# Design review: a minibinder against an Actinomycetes nucleoside phosphorylase domain-containing protein

Target sequence: MNHVLVVSATEAEAAGVPAGLPLLICGIGKVPSATALTKTLARWPDPKPPLVVNVGTAGALRPGLSGLWFPSAVVNHEMNVTSIEEMGISLTARYEIPEGDGSVLATGDVFVNDTALRDRLALGAHLVDMEGFALAHVCAEFGATLQIVKHISDEADERATSWPEQVAESAARLGGWLRERFLG

Starting binder sequence: FRFRAEGYPDDLRDFLRDQFEEILERYGDPDELDGLIFNVDVEHNGREETFRLRIEDDDVTVYLPDDFRRR

In silico complex, binder last:
């Protein structure tokens, strides 16, 4: 794999991305992020797709989680898979990421800042974001390898609205990891 | 392409343009890279700064990350 594409939802989360790595700012949420990555991969100059590295912040769904996380699975927490499959319709609401750390990332279009929702999601996941599942879906469609790297910026409760005050630290930590992994 | 770096010294603009031309040689044509950002580290006025080069259509825009208010 000779090419890496770094993908982040916002300029703020990507502020630490080092020189030498191409960057896509894909937007927030499943539809904008899937749209942006699809356009980029469809026009990618090499027939072999890049390694897609999603960097961004995530909310912690369980107590005591901090730092960098590398999900081994990403799920769409807004799909009622059981009910739909009982009607005979096959869905994909989970993607495996083989080189991860065993954590599960839940993706949805809701910024999770409510303890009741957080605790419900915690039954099946460790982290929550708004892009990971969409990016995984697009990578699967294009045959691109995906790695997801999340820095915990909040505890997915009422204090998560402080995200703008926390994101600079997350961006620096994500940038440092990128430098060590791809440029060291 | 059009390289947009208004307000920067000539030597800095020339360096960034050369870096962007190396990016094209490495990655591909500008239309294939449309929408992408490339970061370039520069020593400027005794400080190290990271400039962003955003490709949109025929334009390459040079800017700094929006975090200078947090210095």
């Amino acid at each position: 794999m000779n090419h890496v594409l770094v993908v982040s939802a916002t300029e703020a989360e990507a502020a630490g991305v080092p020189a030498g790595l191409p960057l896509l700012i894909c937007g927030i949420g499943k539809v904008p992020s899937a749209t942006a990555l699809t356009k980029t991969l469809a026009r990618w100059p090499d027939p072999k797709p890049p390694l897609v590295v999603n960097v961004g912040t995530a909310g912690a769904l369980r107590p005591g989680l901090s730092g960098l996380w590398f999900p081994s699975a990403v799920v769409n927490h807004e799909m009622n898979v059981t009910s739909i499959e009982e009607m005979g319709i096959s869905l994909t609401a989970r993607y495996e990421i083989p080189e991860g750390d065993g954590s599960v990332l839940a993706t949805g279009d809701v910024f999770v800042n409510d303890t009741a929702l957080r605790d419900r999601l915690a039954l099946g996941a460790h982290l929550v974001d708004m892009e990971g599942f969409a990016l995984a879906h697009v990578c699967a469609e294009f045959g691109a390898t995906l790695q997801i790297v999340k820095h915990i910026s909040d505890e997915a409760d009422e204090r998560a609205t402080s995200w703008p005050e926390q994101v600079a630290e997350s961006a620096a930590r994500l940038g440092g990891w990128l430098r060590e992994r791809f440029l060291g | 392409f059009r390289f947009r770096a208004e307000g920067y010294p000539d030597d800095l603009r020339d360096f960034l343009r050369d870096q962007f031309e190396e990016i094209l040689e490495r990655y591909g044509d500008p239309d294939e890279l449309d929408g992408l950002i490339f970061n370039v580290d520069v020593e400027h006025n005794g400080r190290e700064e990271t400039f962003r080069l955003r490709i949109e259509d025929d334009d390459v825009t040079v800017y700094l990350p929006d975090d200078f208010r947090r210095r």

All structures and binding outcomes here are computed predictions, untested by experiment.

## 1. R26D and E32V

Binder R26, in helix 1, grazes target H3, while binder E32 rests against target P45 from a loop. The double mutant is a poorer predicted binder, so the starting design remains the template. V32 reaches target W44 as well as P45, but D26 finds no stable partner. The added nonpolar contact is apparently not enough, though either mutation could cause the decline.

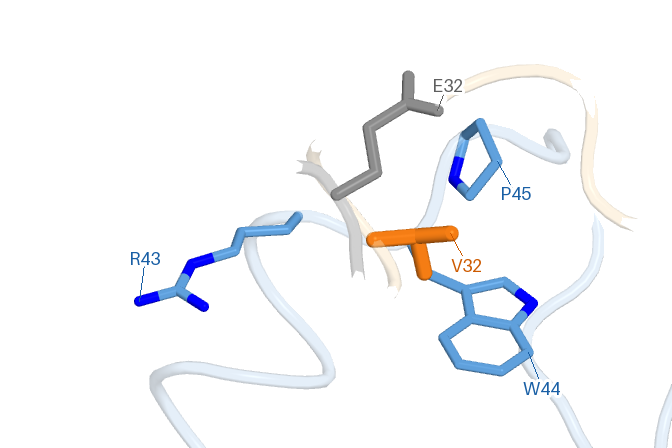
E32V beside target R43, W44 and P45, with the old side chain gray, the new one orange and target residues blue. Here and below, any dashes link polar atoms that lie close in one sampled model; the discussion ignores those that don't recur across predictions.

## 2. I23D

Binder I23 sits in helix 1, without a lasting target contact. Aspartate here makes the design much less likely to bind, by the model, and is dropped. No reliable pose emerges. The isoleucine may belong to the binder's own core, where burying a charge would be costly.

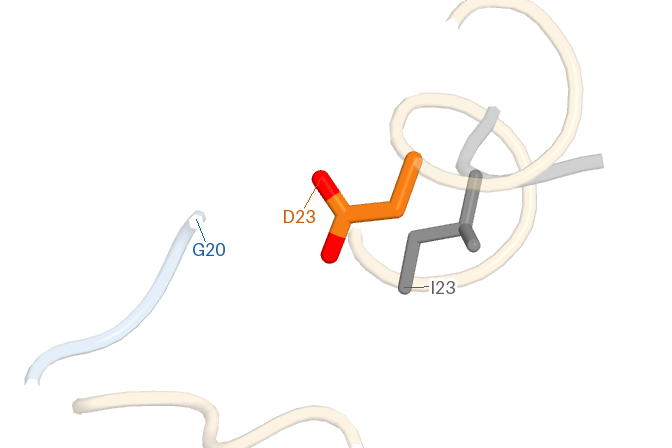
I23D with target G20.

## 3. D41H and R54N

On binder strand 2, D41 lies against target A19; on strand 3, R54 forms a salt bridge with target E11. Replacing both gives a far poorer predicted binder, and the template stands. The variant cannot be placed with confidence. Loss of the charge pair or the bulk of histidine could contribute, but their effects are not separated.

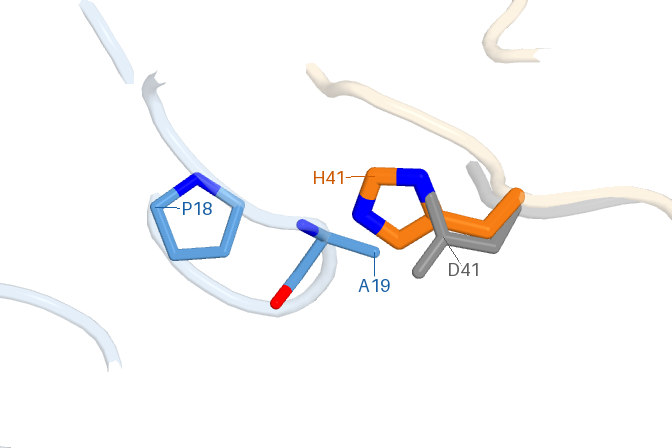
D41H near target P18 and A19, with the variant overlaid on the template's pose.

## 4. F3Y

Binder F3, in strand 1, has no regular partner on the target. By the model, the tyrosine variant is less likely to bind, so F3 stays. Y3 also makes no steady contact, yet binder Y63 loses its hydrogen bond and packing with target E11, and binder D34 stops packing against target R43. The added hydroxyl may disturb the fold enough to shift the binding face.

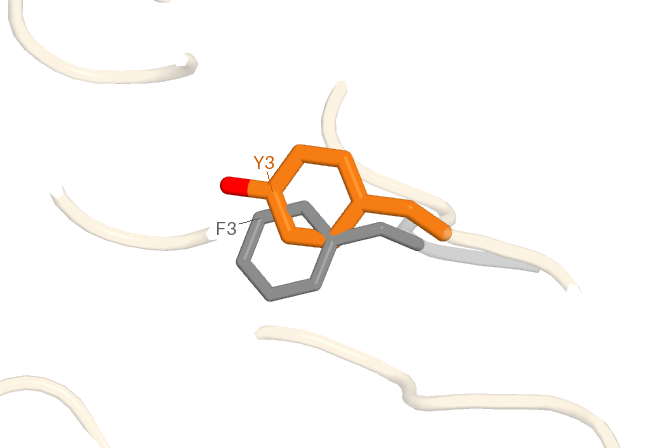
F3Y, with no target residue close enough to draw.

## 5. E32K and D34E

In the binder loop, E32 touches target P45, and D34 both packs and forms a salt bridge with target R43. The result is a poorer predicted binder and is set aside. K32 and E34 keep the packing, but the salt bridge disappears. Glutamate's extra length may misplace the charge, although the charge reversal at 32 could also matter.

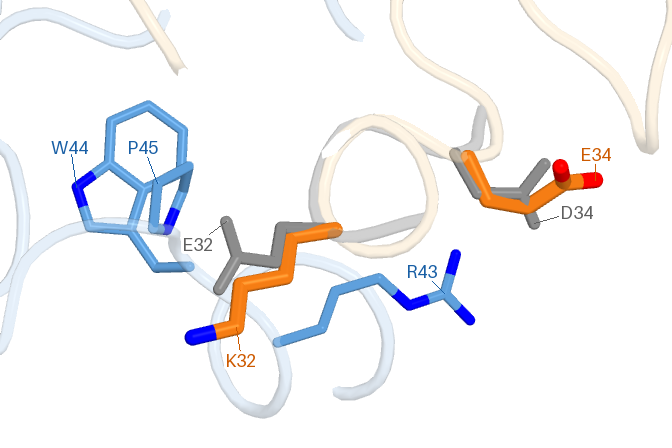
E32K and D34E beside target R43, W44 and P45.

## 6. F38H and R54T

Binder F38, in strand 2, lies against target P22, and binder R54 pairs with target E11. The model finds this variant far less likely to bind, and neither mutation is kept. Its pose is too uncertain to assign contacts. Histidine is probably a worse match for the nonpolar proline ring, and threonine cannot supply the positive charge; either could be responsible.

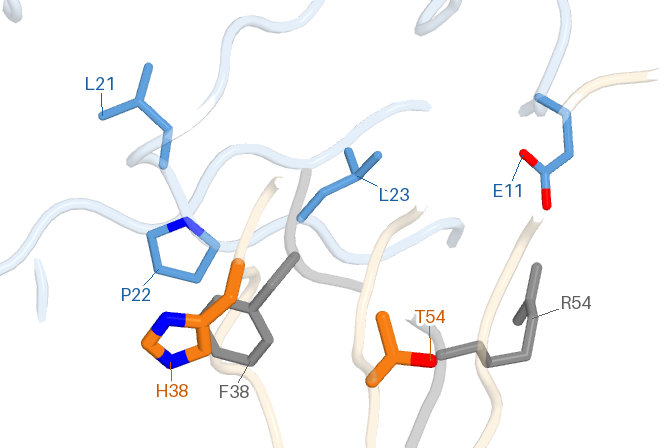
F38H and R54T overlaid on the template's pose, with target E11, L21, P22 and L23.

## 7. R26K and L36V

Binder R26 brushes target H3, and binder L36, in strand 2, sits against target L24. The variant is about as likely to bind, by the model, and the template is unchanged. K26 has no stable contact, while V36 moves to target P22. In the binder loop, D31 and D34 gain backbone hydrogen bonds to target R43 and T40, respectively, and L33 meets target W44, but D34 loses its packing on R43. These gains and losses may roughly cancel.

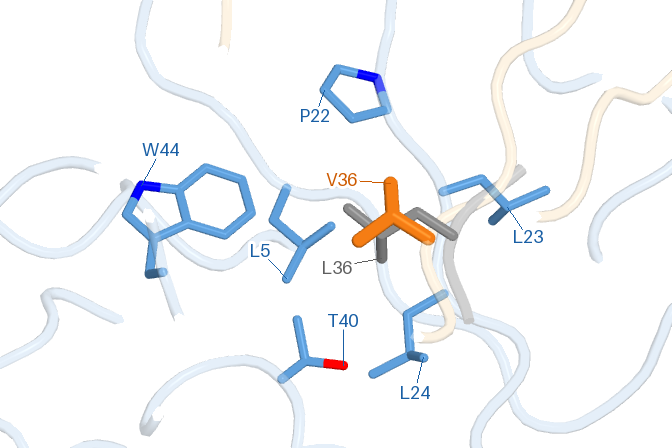
L36V among target L5, P22, L23, L24, T40 and W44.

## 8. N39Q

Binder N39, in strand 2, hydrogen-bonds to the backbone of target V17 and touches A19. Glutamine yields a better predicted binder, which becomes the template. Q39 keeps the A19 contact, adds packing against target L23 and moves its hydrogen bond to the backbone of target L21. The extra methylene seems to let the amide reach a more suitable backbone partner while covering more nonpolar surface.

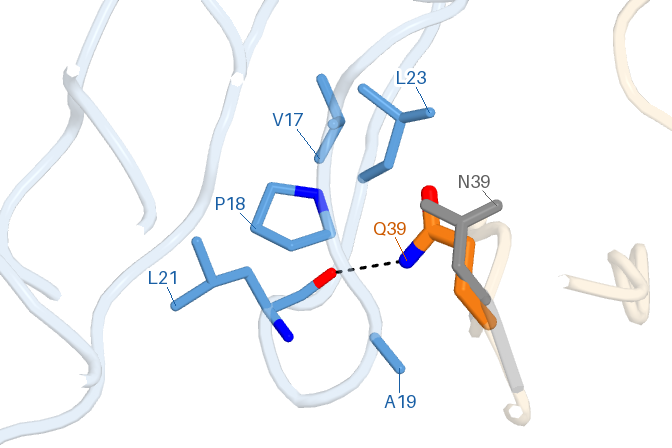
N39Q with target V17, P18, A19, L21 and L23.

## 9. L36A and Q39N

Binder L36 contacts target L24, while binder Q39 engages target A19, L21 and L23. Shortening both leaves a much poorer predicted binder, which is discarded. It has no dependable pose. Because Q39N restores the original residue, this is simply the starting design with L36A. That design has a defined interface, which suggests that alanine is too small at 36.

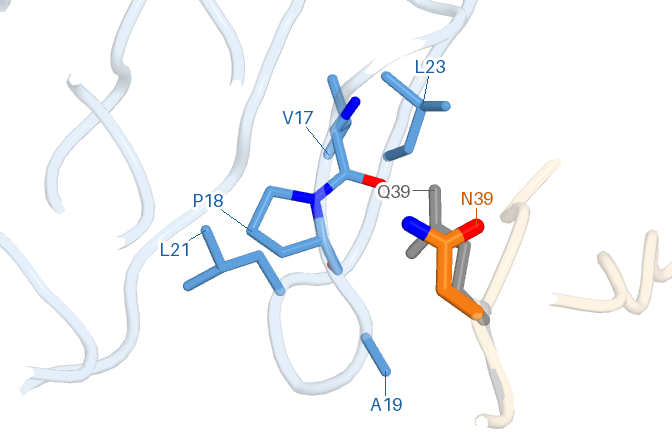
Q39N overlaid on the template's pose, near target V17, P18, A19, L21 and L23.

## 10. L36I and P65E

Binder L36 rests on target L24, and binder P65, in helix 2, only skims target A15. Together the mutations make binding less likely, by the model, and are not retained. I36 trades L24 for target P22, T40 and W44, E65 packs against A15, and binder Q39 adds target V17. The wider contacts do not explain the decline. Losing the proline's rigidity or changing the branching at 36 may outweigh them.

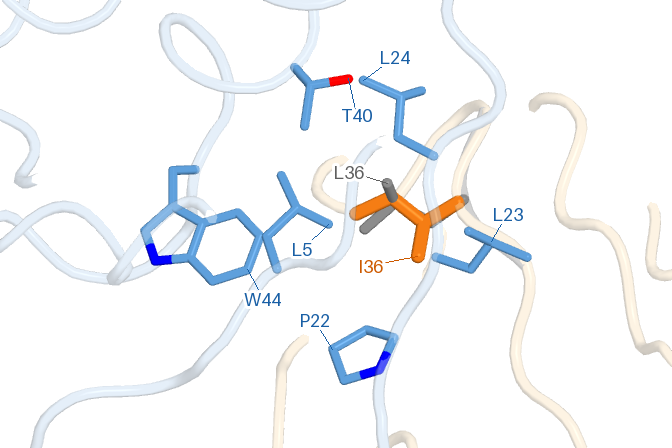
L36I among target L5, P22, L23, L24, T40 and W44.

## 11. D29T

Binder D29 lies in the loop after helix 1 and has no persistent target contact. With threonine, the design is more likely to bind, by the model, and D29T joins the template. T29 has no steady partner either, but binder Q39 now packs against target P18. The benefit is probably indirect, perhaps through loop shape or the removal of a charge.

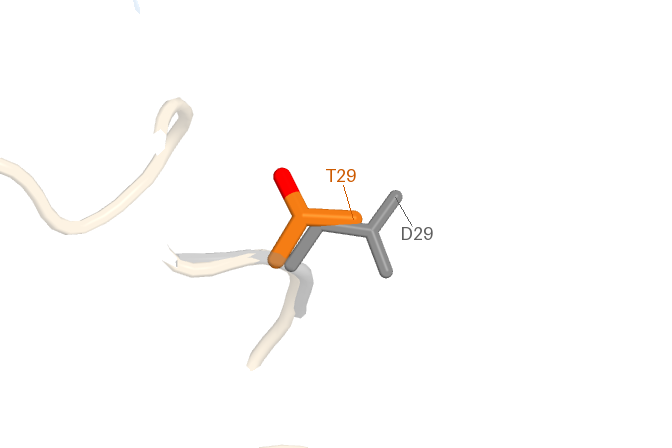
D29T, with no target residue near enough to show.

## 12. F38Y and D41A

Binder F38 packs against target P22, and binder D41 now only grazes target A19. This pair produces a far poorer predicted binder and is not carried forward. Y38 and A41 keep those same contacts, but binder Y27 loses target P22 and binder Q39 loses target P18. The new hydroxyl might crowd the area around P22, though removal of the aspartate cannot be excluded as the cause.

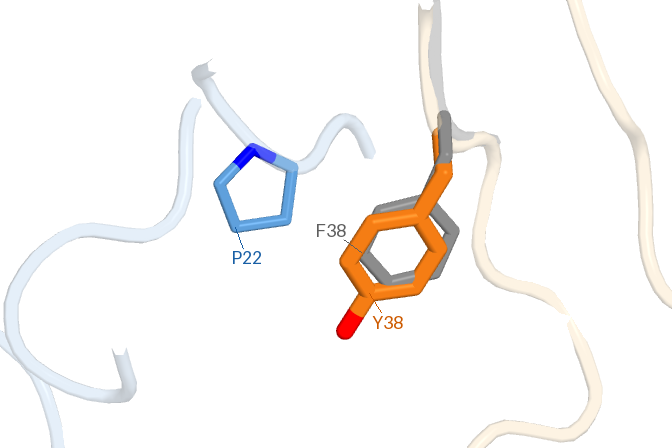
F38Y beside target P22.

## 13. R26E and P30L

Binder R26 lightly touches target H3, while P30, in the binder loop, has no steady target partner. The variant is a better predicted binder, and both mutations enter the template. E26 still only grazes H3, and L30 gains no stable contact. Binder D34 loses its packing on target R43, and binder R54 its salt bridge with target E11. The contacts do not explain the gain; a freer loop or altered surface charge might.

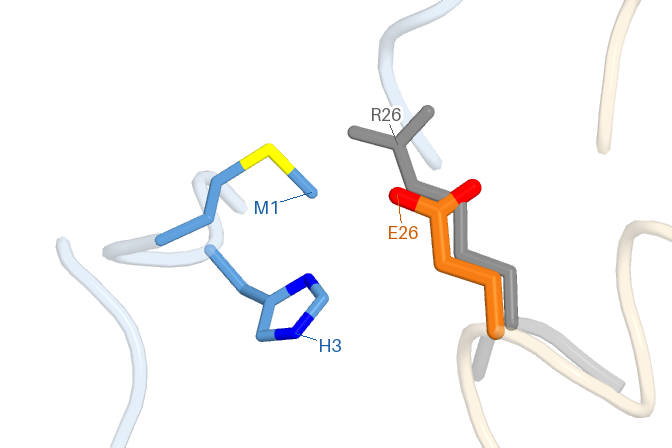
R26E near target M1 and H3.

## 14. I37Y and R69M

Binder I37, in strand 2, packs against target L23 and shares a backbone hydrogen bond with it. Binder R69, in helix 2, makes no lasting contact. Binding becomes less likely, by the model, so the template holds. Y37 keeps both L23 interactions, reaches target I25 and hydrogen-bonds to target E11, while M69 stays unengaged. Binder Q39 gains a hydrogen bond to the backbone of target P18. However, E11 loses its salt bridge with binder R52 and its packing with binder F68, so the tyrosine may displace better partners.

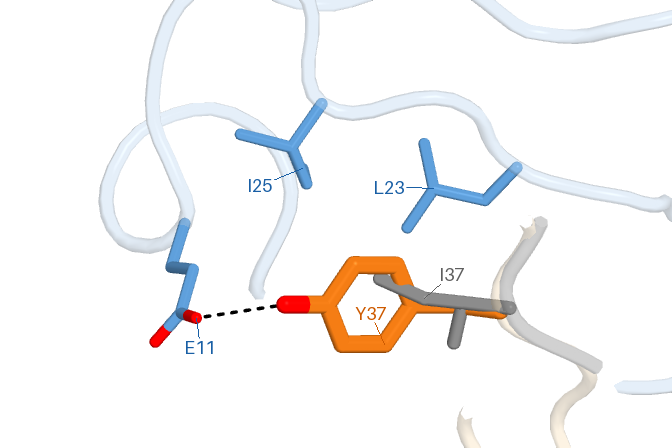
I37Y with target E11, L23 and I25.

## 15. F68N and R69L

In binder helix 2, F68 leans on target E11 and R69 has no regular partner. The variant is neither a better nor a poorer predicted binder, and is not adopted. Neither new residue holds a target contact, but binder R54 regains its salt bridge with E11. That may compensate for the missing ring.

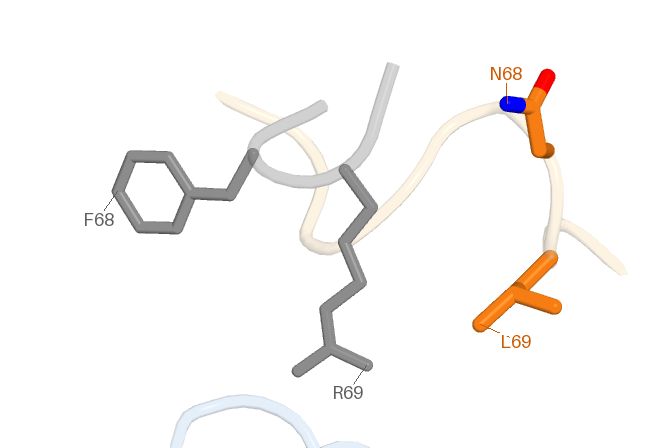
F68N and R69L, with the template overlaid on the variant's pose and no target residue close enough to draw.

## 16. E32V and Y63N

Binder E32 touches target P45, and binder Y63, in strand 4, packs against and hydrogen-bonds to target E11. The model makes this design much less likely to bind, and it is dropped. V32 keeps P45, but N63 loses E11. Binder Y27 shifts from target P22 to W44, and binder L33 and F68 lose target P45 and E11, respectively. A new hydrogen bond from binder E26 to target H3 and the restored R54 salt bridge do not compensate. Losing the tyrosine is a plausible cause, but E32V is never tested alone.

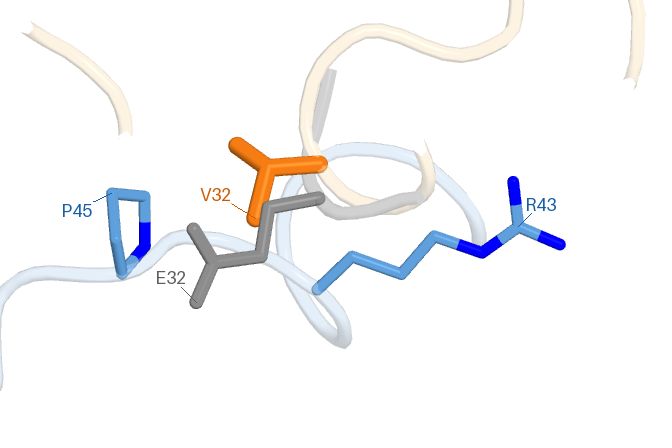
E32V near target R43 and P45.

## 17. E26P

Binder E26, in helix 1, makes only glancing contact with target H3. Proline gives a much poorer predicted binder, so E26 stays. P26 touches H3 just as lightly, leaving the contacts uninformative. Proline lacks a backbone amide hydrogen and probably distorts the helix next to binder Y27.

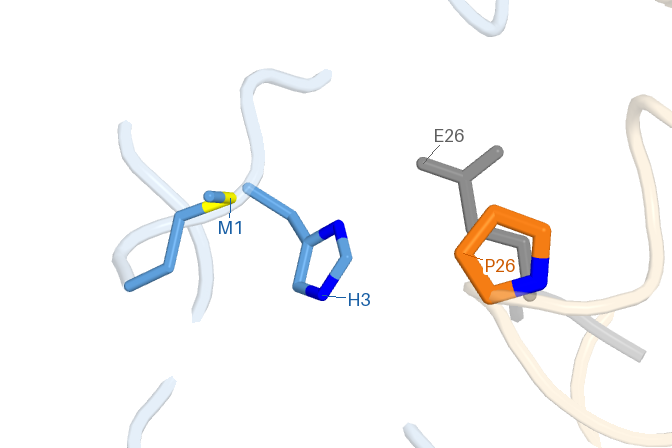
E26P near target M1 and H3.

## The final design and what the target wants

The best design carries R26E, D29T, P30L and N39Q, and is a far better predicted binder than the start.

Final binder sequence: FRFRAEGYPDDLRDFLRDQFEEILEEYGTLDELDGLIFQVDVEHNGREETFRLRIEDDDVTVYLPDDFRRR

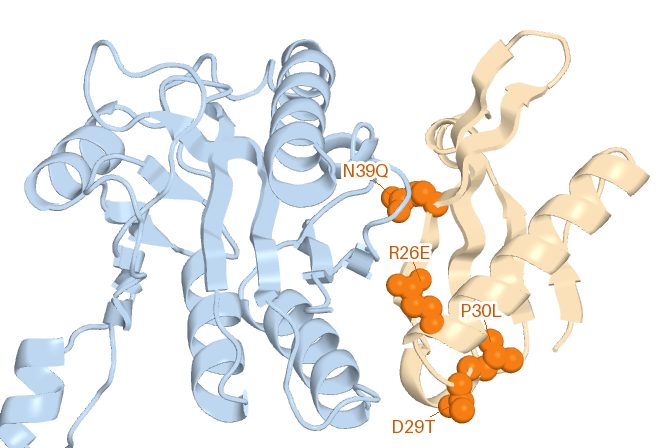
The final complex, with the target pale blue, the binder pale orange and side chains that differ from the start as orange spheres.

The predictions favor an interface built on binder strand 2. I37 pairs its backbone with target L23, flanked by nonpolar side chains: L36 against target L24 and T40, and F38 against target P22. Position 39 does better with the longer amide of glutamine, which bonds to the backbone of target L21 and packs against P18 and A19.

Around that strand, the favored design puts aromatic Y27 against target H3 and P22, E32 and L33 against target P45, and the short acid D34 in a salt bridge with target R43. Target E11 receives a positive charge from binder R52, which also bonds to the backbone of target A14, and a ring and hydroxyl from binder Y63. The E11 contacts of binder R54 and F68 each appear dispensable when the other is present. Loop positions without direct contacts can also help, as D29T shows.

The predictions argue against aspartate at binder position 23, proline at 26, tyrosine at 3 and probably alanine at 36. Replacing binder E32, D34, I37, F38, D41, R54 or Y63 also fares poorly, though only in paired mutations that leave the cause uncertain. Extra contacts alone are no assurance of a better predicted binder.